The target is an antitoxin VbhA domain-containing protein from Hyphomicrobiales, possibly a single domain of it. Its binding site is mostly helical and mixes charged side chains with nonpolar patches.

Target sequence: MASTLEKARISDAEMKKRRRLVNSADHSNAMEGLKRDPATDHIFKAFIRGEIEATDIVPMLKEFRAANG

The binder is an antibody Fv that starts as: VH: EVQLVESGGDLVKPGGSLKLSCAASGFTKGVLFESWVRQTPDKRLEWVATIDYGGRLIYYPDTVKGRFTISRDNAKNTLYLQMSSLKSEDTAMYYCTRSDYSREDVRYAMDYWGQGTSVTVSS VL: NIMMTQSPSSLAVSAGEKVTMNCKSSQSLFDDITGKNLLAWYQQKPGQSPKLLIYWASTRYSGVPDRFTGSGSGTDFTLTISSVQTEDLAVYYCHQDDGMPPNTFGGGTKLEIK

Backbone model:
């Protein structure tokens, strides 16, 4: 139980909205000369698919960087 | 130098339980995902569990969901697979795998495979 | 789940011949986030664990000889061995994995050398 994360599947429409949010953020960063670290792409994929929420992203980025220096 | 070593495979009866371990050593790169993949007697490869570095993302296919639990002990650098309600179709060689990354080369592939541990579920 | 279909299931060729094997997926494997087709090929020689050959559909893993070429995009992928060597006796598997499961393997293509 504690080691298994089970989430209800979000709708295709919601996944498309989340994809657009990630694309928009990537576009804004690119206009400022910034690139997202490809090693963290899996976190944003999880958000798009509804497996995590937007509030999970920053904590997961911090955990990933701390674990993988 | 780098090694993944599985252990804990055995002969068990249907309905039984078994816990597999995978000890990792010699790795200096960051880990992205760790997985269990099994090879059935007909040589088909079947993914059975994945866990990310932080334990927040855990995935199973429907064939084992509810019966298998993946976990890891970061202090021991060891991956586990707890199997319960075992069926004859769970008979396979079980491999642990690891997906590493480099800053510019995130492959989404299983770079490293152990030698496997054999599980036989038979009456 | 994405279904992965490999063909042929087996073939036998003479050393030095060109070999082509195919992998088809039920959905596109192009990943907008990475900009890659996330398809890998694995080689499993008799008595050994699988080993990574190709990732991103066409990029050779470190140490893989130039005779191995991956190609294709979307749903149709090909592994070509330009001049087969006797040590290439193996089963070859394609695999889709975008970092977020489910990930699936093809059924394999067994290559034998006459």
């Amino acid at each position: 139980m504690a080691s298994t994360l089970e989430k209800a599947r979000i709708s295709d429409a919601e996944m498309k909205k989340r994809r657009r949010l990630v694309n928009s953020a990537d576009h804004s960063n690119a206009m400022e000369g910034l690139k997202r670290d490809p090693a963290t792409d899996h976190i944003f994929k999880a958000f798009i698919r509804g497996e995590i929420e937007a509030t999970d992203i920053v904590p997961m980025l911090k955990e990933f960087r701390a674990a993988n220096g | 130098e780098v090694q993944l070593v599985e252990s804990g495979g055995d002969l068990v009866k249907p309905g039984g339980s078994l816990k597999l371990s995978c000890a990792a050593s010699g790795f200096t790169k960051g880990v992205l995902f760790e997985s269990w993949v099994r090879q059935t007697p007909d040589k088909r490869l079947e993914w059975v569990a994945t866990i990310d570095y932080g334990g927040r993302l855990i995935y199973y296919p429907d064939t084992v969901k509810g019966r298998f639990t993946i976990s890891r002990d970061n202090a021991k650098n060891t991956l586990y697979l707890q199997m319960s309600s075992l069926k004859s179709e769970d008979t396979a060689m079980y491999y642990c795998t690891r997906s590493d990354y480099s800053r510019e080369d995130v492959r989404y592939a299983m770079d490293y495979w152990g030698q496997g541990t054999s599980v036989t579920v038979s009456s | 789940n994405i279904m992965m279909t490999q063909s042929p299931s087996s073939l036998a060729v003479s050393a030095g011949e060109k070999v082509t094997m195919n992998c088809k997926s039920s959905q596109s494997l192009f990943d907008d986030i990475t900009g890659k087709n996330l398809l890998a090929w694995y080689q499993q020689k008799p008595g050994q664990s699988p080993k990574l050959l190709i990732y991103w559909a066409s990029t050779r893993y470190s140490g893989v000889p130039d005779r191995f070429t991956g190609s294709g995009s979307g749903t149709d992928f090909t592994l070509t061995i330009s001049s087969v060597q006797t040590e290439d006796l193996a089963v070859y598997y394609c695999h889709q994995d975008d970092g977020m499961p489910p990930n699936t393997f093809g059924g394999g293509t067994k290559l034998e050398i006459k």

Residues are numbered sequentially along each chain, not by an antibody scheme. All structures and binding outcomes here come from computation, and none has been measured. Each trial alters the template, meaning the best design so far.

What happens with aspartate in place of heavy-chain Arg56 and arginine in place of light-chain Asp32? The pair is predicted to be strongly deleterious. In the template, Arg56 lies against the target's Met60 and forms a salt bridge with its Glu63, while Asp32 grazes target Arg19. The variant cannot be placed reliably. Both reversals would bring like charges together, a plausible cause, though their effects cannot be separated.

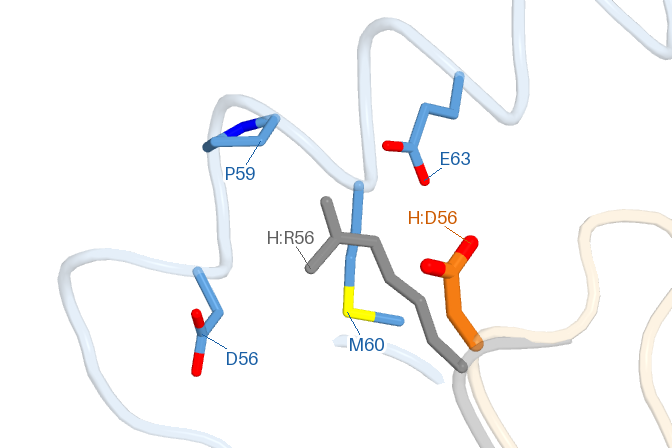
Aspartate (orange) in place of heavy-chain Arg56 (gray), laid onto the template's pose, with target Asp56, Pro59, Met60 and Glu63 in blue. Throughout, dashed lines are the polar contacts of just the one model drawn; a bond that most other predictions lack is treated as absent in the text.

How does tyrosine fare in place of heavy-chain Phe33? It is predicted to be neutral, and the template stays. Phenylalanine rests against target His42, whereas tyrosine makes no consistent contact, which suggests that this particular packing is dispensable.

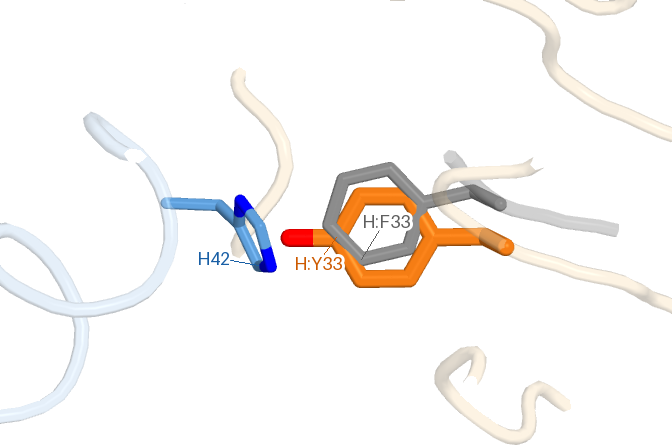
Tyrosine in place of heavy-chain Phe33, with target His42.

What about proline in place of heavy-chain Phe33, together with glutamate in place of heavy-chain Val106? The prediction is strongly deleterious. The original residues cover the target's His42, Pro38 and Ala39, and the variant has no dependable binding arrangement. Proline may distort its loop, or glutamate may suit the small nonpolar patch under valine poorly.

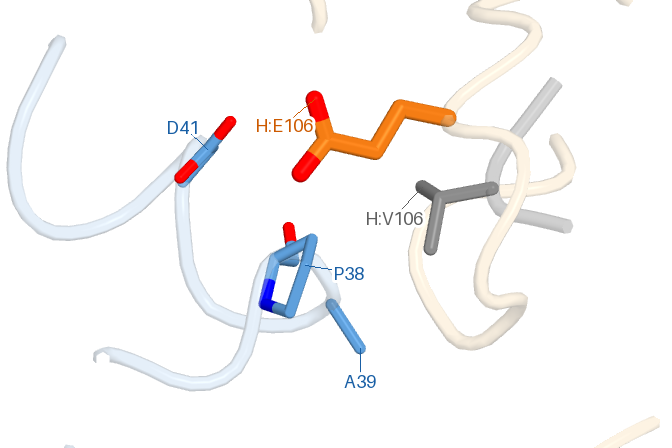
Glutamate in place of heavy-chain Val106, with target Pro38, Ala39 and Asp41.

What does leucine do in place of heavy-chain Tyr59? This substitution is predicted to be neutral and is not kept. Tyrosine both packs against target Glu51 and hydrogen-bonds to it. Leucine retains only the packing, and heavy-chain Leu57 loses contact with target Met60. The hydrogen bond therefore seems to contribute little.

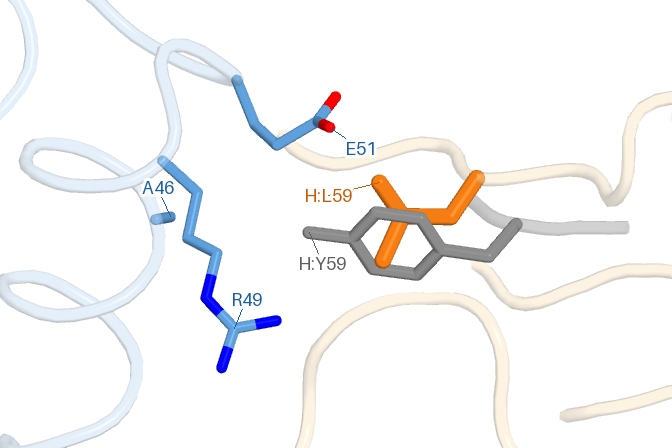
Leucine in place of heavy-chain Tyr59, with target Ala46, Arg49 and Glu51.

And isoleucine in place of light-chain Asp31? It is predicted to be strongly deleterious. Aspartate forms a salt bridge with target Lys45, and with isoleucine no trustworthy complex emerges. A branched hydrocarbon cannot balance the lysine's charge, so the lost pairing is a likely contributor.

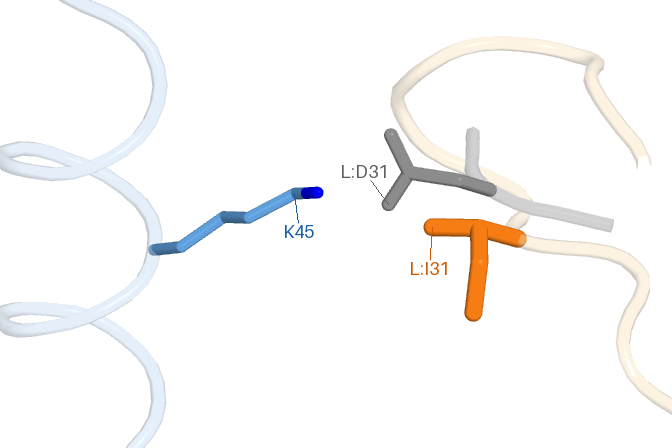
Isoleucine in place of light-chain Asp31, with target Lys45.

What follows from asparagine in place of heavy-chain Gly30 and lysine in place of light-chain Thr34? Together they are predicted to be beneficial, and both enter the template. Glycine only brushes target Asn68, whereas asparagine makes a backbone hydrogen bond to it. Threonine lightly touches the target's Asp41 and Lys45, and lysine its Pro38 and Asp41. Meanwhile, heavy-chain Leu32 and Tyr101 lose their packing against target His42 and Asn68, respectively. The new hydrogen bond or the positive charge near Asp41 could explain the gain, but neither is isolated.

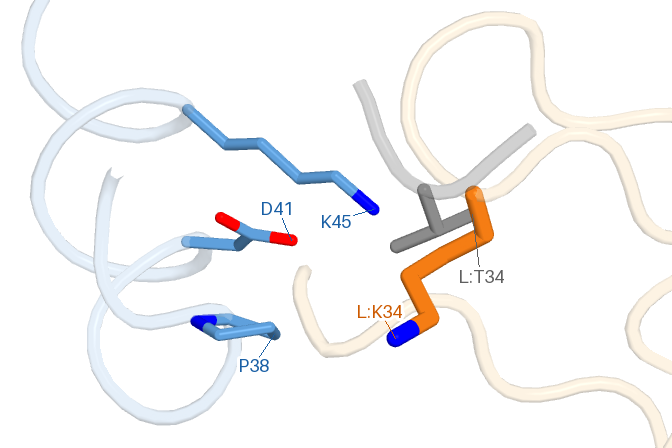
Lysine in place of light-chain Thr34, with target Pro38, Asp41 and Lys45.

How does the template respond to arginine in place of heavy-chain Tyr59? The substitution is predicted to be deleterious. Arginine forms a salt bridge with target Glu51, replacing tyrosine's hydrogen bond and packing. Since leucine is tolerated, packing may matter more here than charge pairing, which must repay the cost of stripping water from both partners.

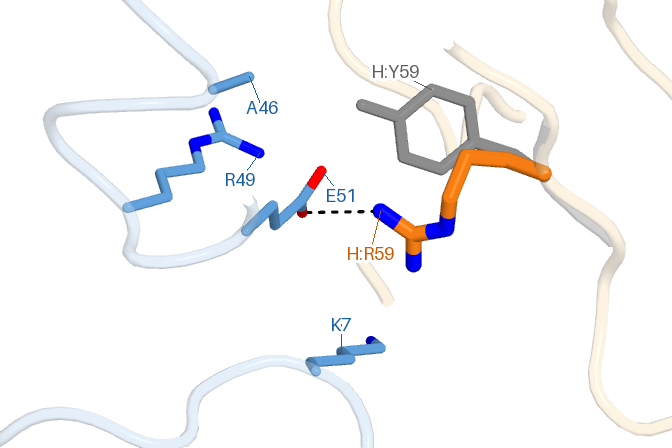
Arginine in place of heavy-chain Tyr59, with target Lys7, Ala46, Arg49 and Glu51.

What is the effect of glycine in place of heavy-chain Leu57? The predicted effect is neutral, so leucine remains. Its packing against the target's Ala46 and Met60 dwindles to a faint touch on Met60. Heavy-chain Tyr59 also loses its hydrogen bond to target Glu51, while light-chain Met100 gains contact with that glutamate, perhaps compensating.

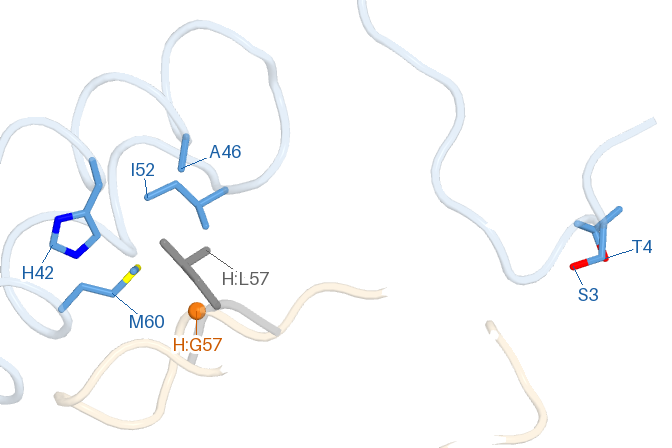
Glycine in place of heavy-chain Leu57, with target residues including His42, Ala46, Ile52 and Met60.

What comes of phenylalanine in place of light-chain Ile33? It is predicted to be beneficial and is carried forward. In the current template, isoleucine packs only against target Lys45. Phenylalanine keeps that contact and reaches the target's Arg19, Arg36, Asp41 and Ile48. Although most of these residues are charged, arginine and lysine have long hydrocarbon stems, and a broad ring probably covers that surface better.

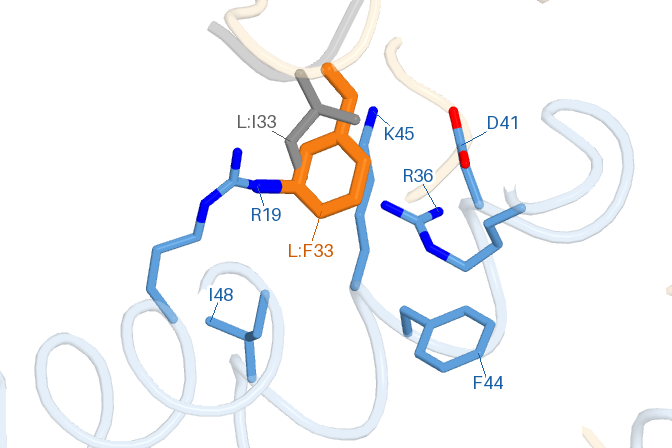
Phenylalanine in place of light-chain Ile33, with target Arg19, Arg36, Asp41, Phe44, Lys45 and Ile48.

What if the heavy chain takes glutamate in place of Tyr59 and methionine in place of Tyr101? This combination is predicted to be strongly deleterious. Glutamate finds a salt bridge with target Arg9 but sits close to the like charge of target Glu51. Methionine preserves the packing against the target's Ala39 and Phe64. Some packing is gained elsewhere, but the losses include the backbone hydrogen bond from heavy-chain Val31 to target Asn68. Repulsion is a reasonable suspect, though methionine may share the blame.

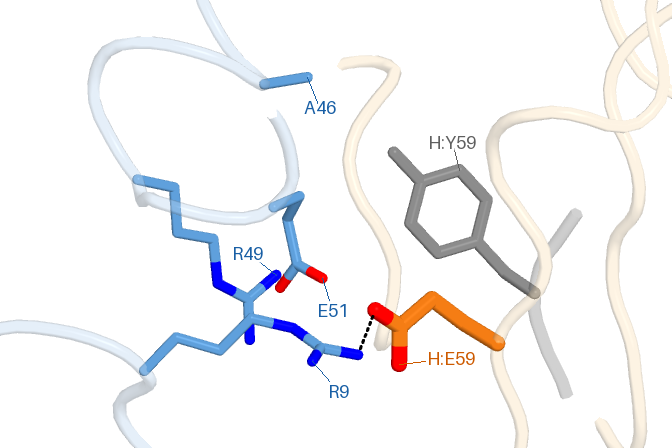
Glutamate in place of heavy-chain Tyr59, with target Arg9, Ala46, Arg49 and Glu51.

How about phenylalanine in place of heavy-chain Lys29? It is predicted to be neutral and is not adopted. Either side chain merely skims target Asn68, so the ring apparently finds little to cover. A salt bridge that the template now has between heavy-chain Arg56 and target Asp56 disappears without evident cost.

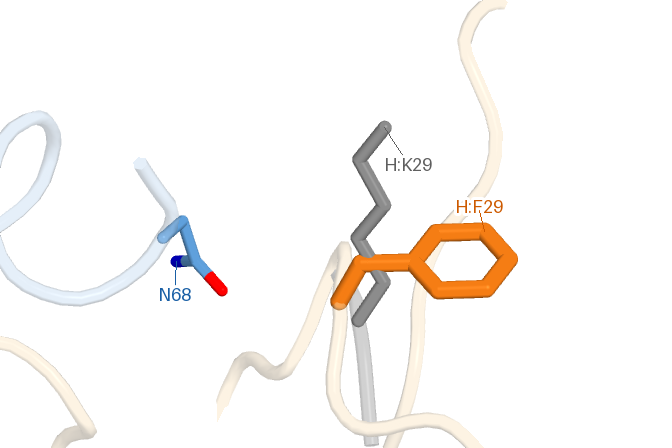
Phenylalanine in place of heavy-chain Lys29, with target Asn68.

What results from glutamate in place of both light-chain Asp32 and light-chain Asp98? The two substitutions are predicted to be deleterious together. Position 32 stays in marginal contact with target Arg19. Position 98 loses its backbone hydrogen bond to target Lys45 and only grazes that residue and target Arg49. Light-chain Phe33 gains contact with target Phe44, while heavy-chain Arg56 parts from target Asp56. Charge is conserved, so the extra length seems responsible, possibly at position 98.

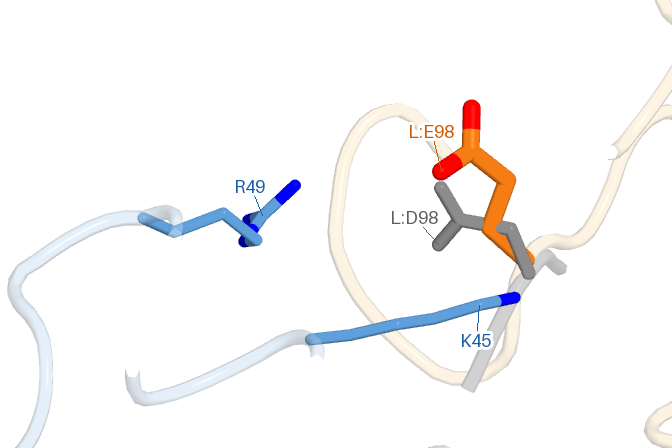
Glutamate in place of light-chain Asp98, with target Lys45 and Arg49.

Where does glutamate in place of light-chain Lys34 lead? It is predicted to be deleterious. In the present template, lysine forms a salt bridge with target Asp41 and hydrogen-bonds to the backbone of target Pro38. Glutamate pairs with target Lys45 instead, but presses its negative charge against Asp41. The binder shifts, and the losses include a backbone hydrogen bond from light-chain Pro101 to target Arg49. The new salt bridge apparently cannot offset this disruption.

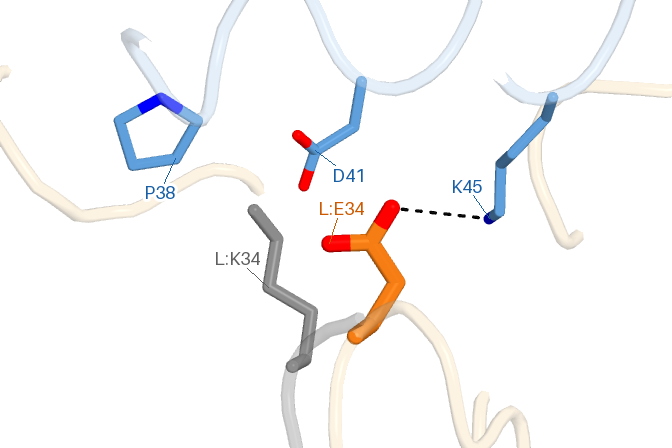
Glutamate in place of light-chain Lys34, with target Pro38, Asp41 and Lys45.

What happens with glycine in place of light-chain Asp31? This is also predicted to be deleterious. The salt bridge to target Lys45 vanishes, and glycine makes no lasting contact. Residues as different as glycine and isoleucine both fare worse here, which strengthens the inference that the carboxylate matters.

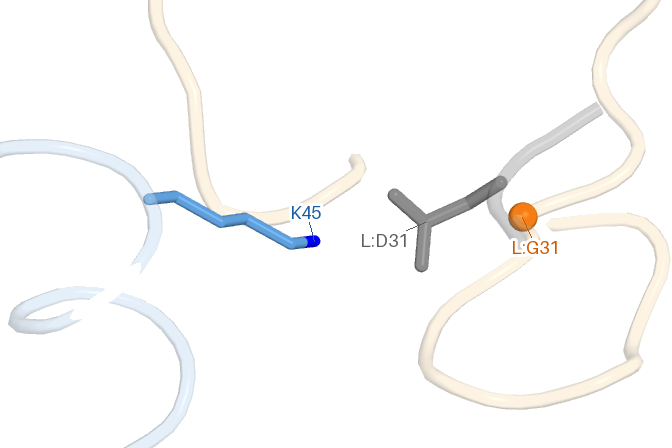
Glycine in place of light-chain Asp31, with target Lys45.

And serine in place of heavy-chain Tyr108? The prediction is neutral, leaving the template unchanged. Tyrosine only skirts the target's Pro38, Asp41, His42 and Lys45, and serine has no stable contact. The binder shifts, bringing like charges closer and breaking the hydrogen bond from light-chain Lys34 to target Pro38. The contacts do not explain why this costs so little.

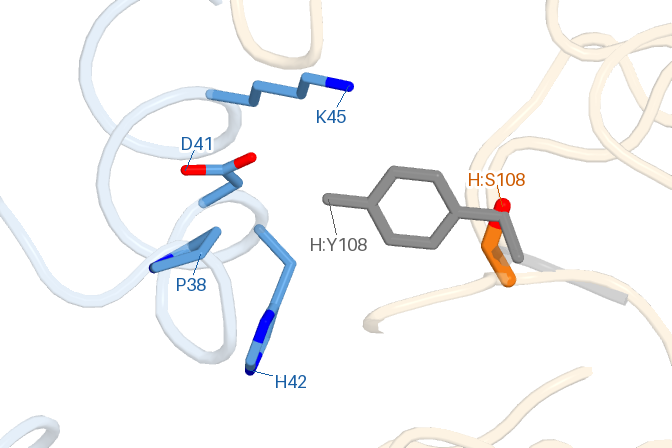
Serine in place of heavy-chain Tyr108, with target Pro38, Asp41, His42 and Lys45.

What does alanine do in place of heavy-chain Tyr53? It is predicted to be beneficial and joins the template. Tyrosine lies against the target's Phe64, Ala67 and Asn68, whereas alanine retains only Phe64. The contacts alone do not account for the gain, although the smaller side chain may relieve crowding against this helix.

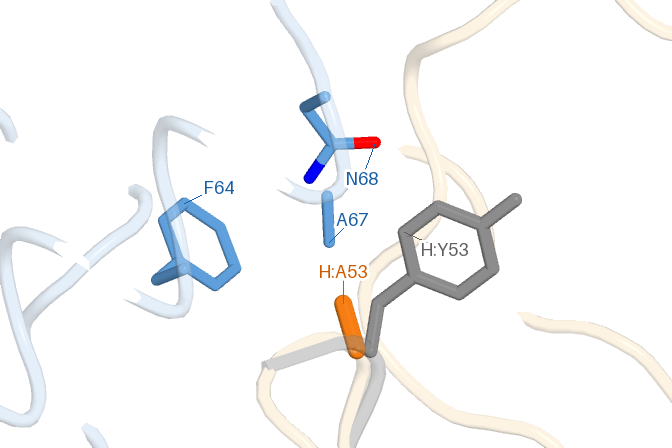
Alanine in place of heavy-chain Tyr53, with target Phe64, Ala67 and Asn68.

What about aspartate in place of heavy-chain Arg103, with threonine in place of light-chain Asn103? The pair is predicted to be neutral and is not kept. Neither position engages the target consistently before or after, which probably explains why even a charge reversal is tolerated.

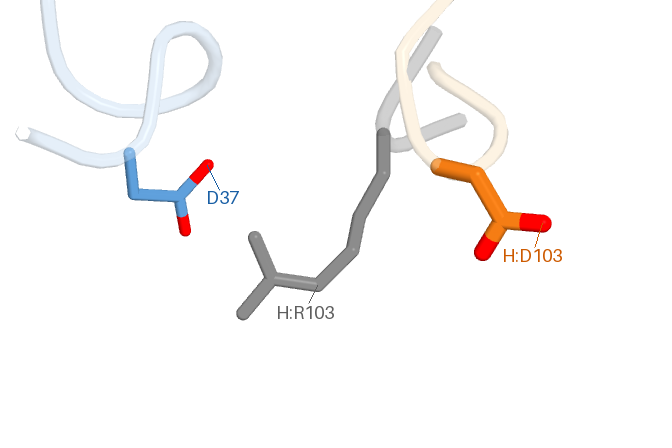
Aspartate in place of heavy-chain Arg103, with target Asp37.

The best design carries heavy-chain Asn30 and Ala53 with light-chain Phe33 and Lys34, and is predicted to be far better than the start. Its sequence is: VH: EVQLVESGGDLVKPGGSLKLSCAASGFTKNVLFESWVRQTPDKRLEWVATIDAGGRLIYYPDTVKGRFTISRDNAKNTLYLQMSSLKSEDTAMYYCTRSDYSREDVRYAMDYWGQGTSVTVSS VL: NIMMTQSPSSLAVSAGEKVTMNCKSSQSLFDDFKGKNLLAWYQQKPGQSPKLLIYWASTRYSGVPDRFTGSGSGTDFTLTISSVQTEDLAVYYCHQDDGMPPNTFGGGTKLEIK

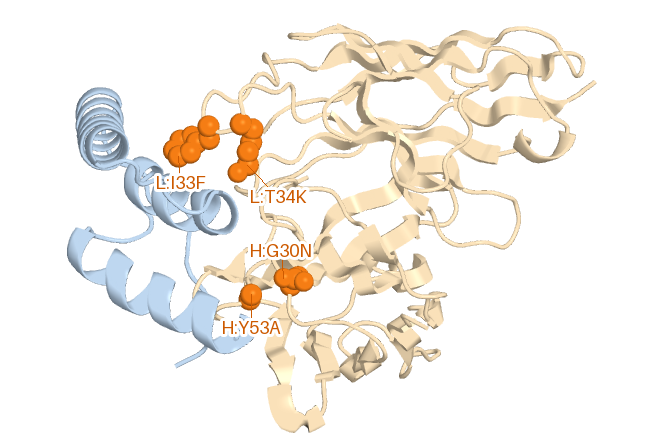
The final complex, with the target in pale blue, the binder in pale orange and the side chains that differ from the start as orange spheres.

What, then, does this target want? On the light chain, the predictions favor aspartate at 31 to pair with target Lys45, an aromatic ring at 33 to cover the surface around target Arg19 and Ile48, and lysine over glutamate at 34, beside target Asp41. They also favor keeping light-chain Asp32 and Asp98, though these are changed only in paired substitutions.

On the heavy chain, they favor a small side chain at 53 against target Phe64 and an uncharged one at 59 that can pack against target Glu51. Support for heavy-chain Asn30 near target Asn68, Arg56 near target Glu63, and Tyr101 and Val106 over target Ala39 again comes only from paired substitutions. The predictions discourage leaving target Lys45 without its acidic partner, placing acids beside the target's own acids, and giving up packing simply to gain a salt bridge.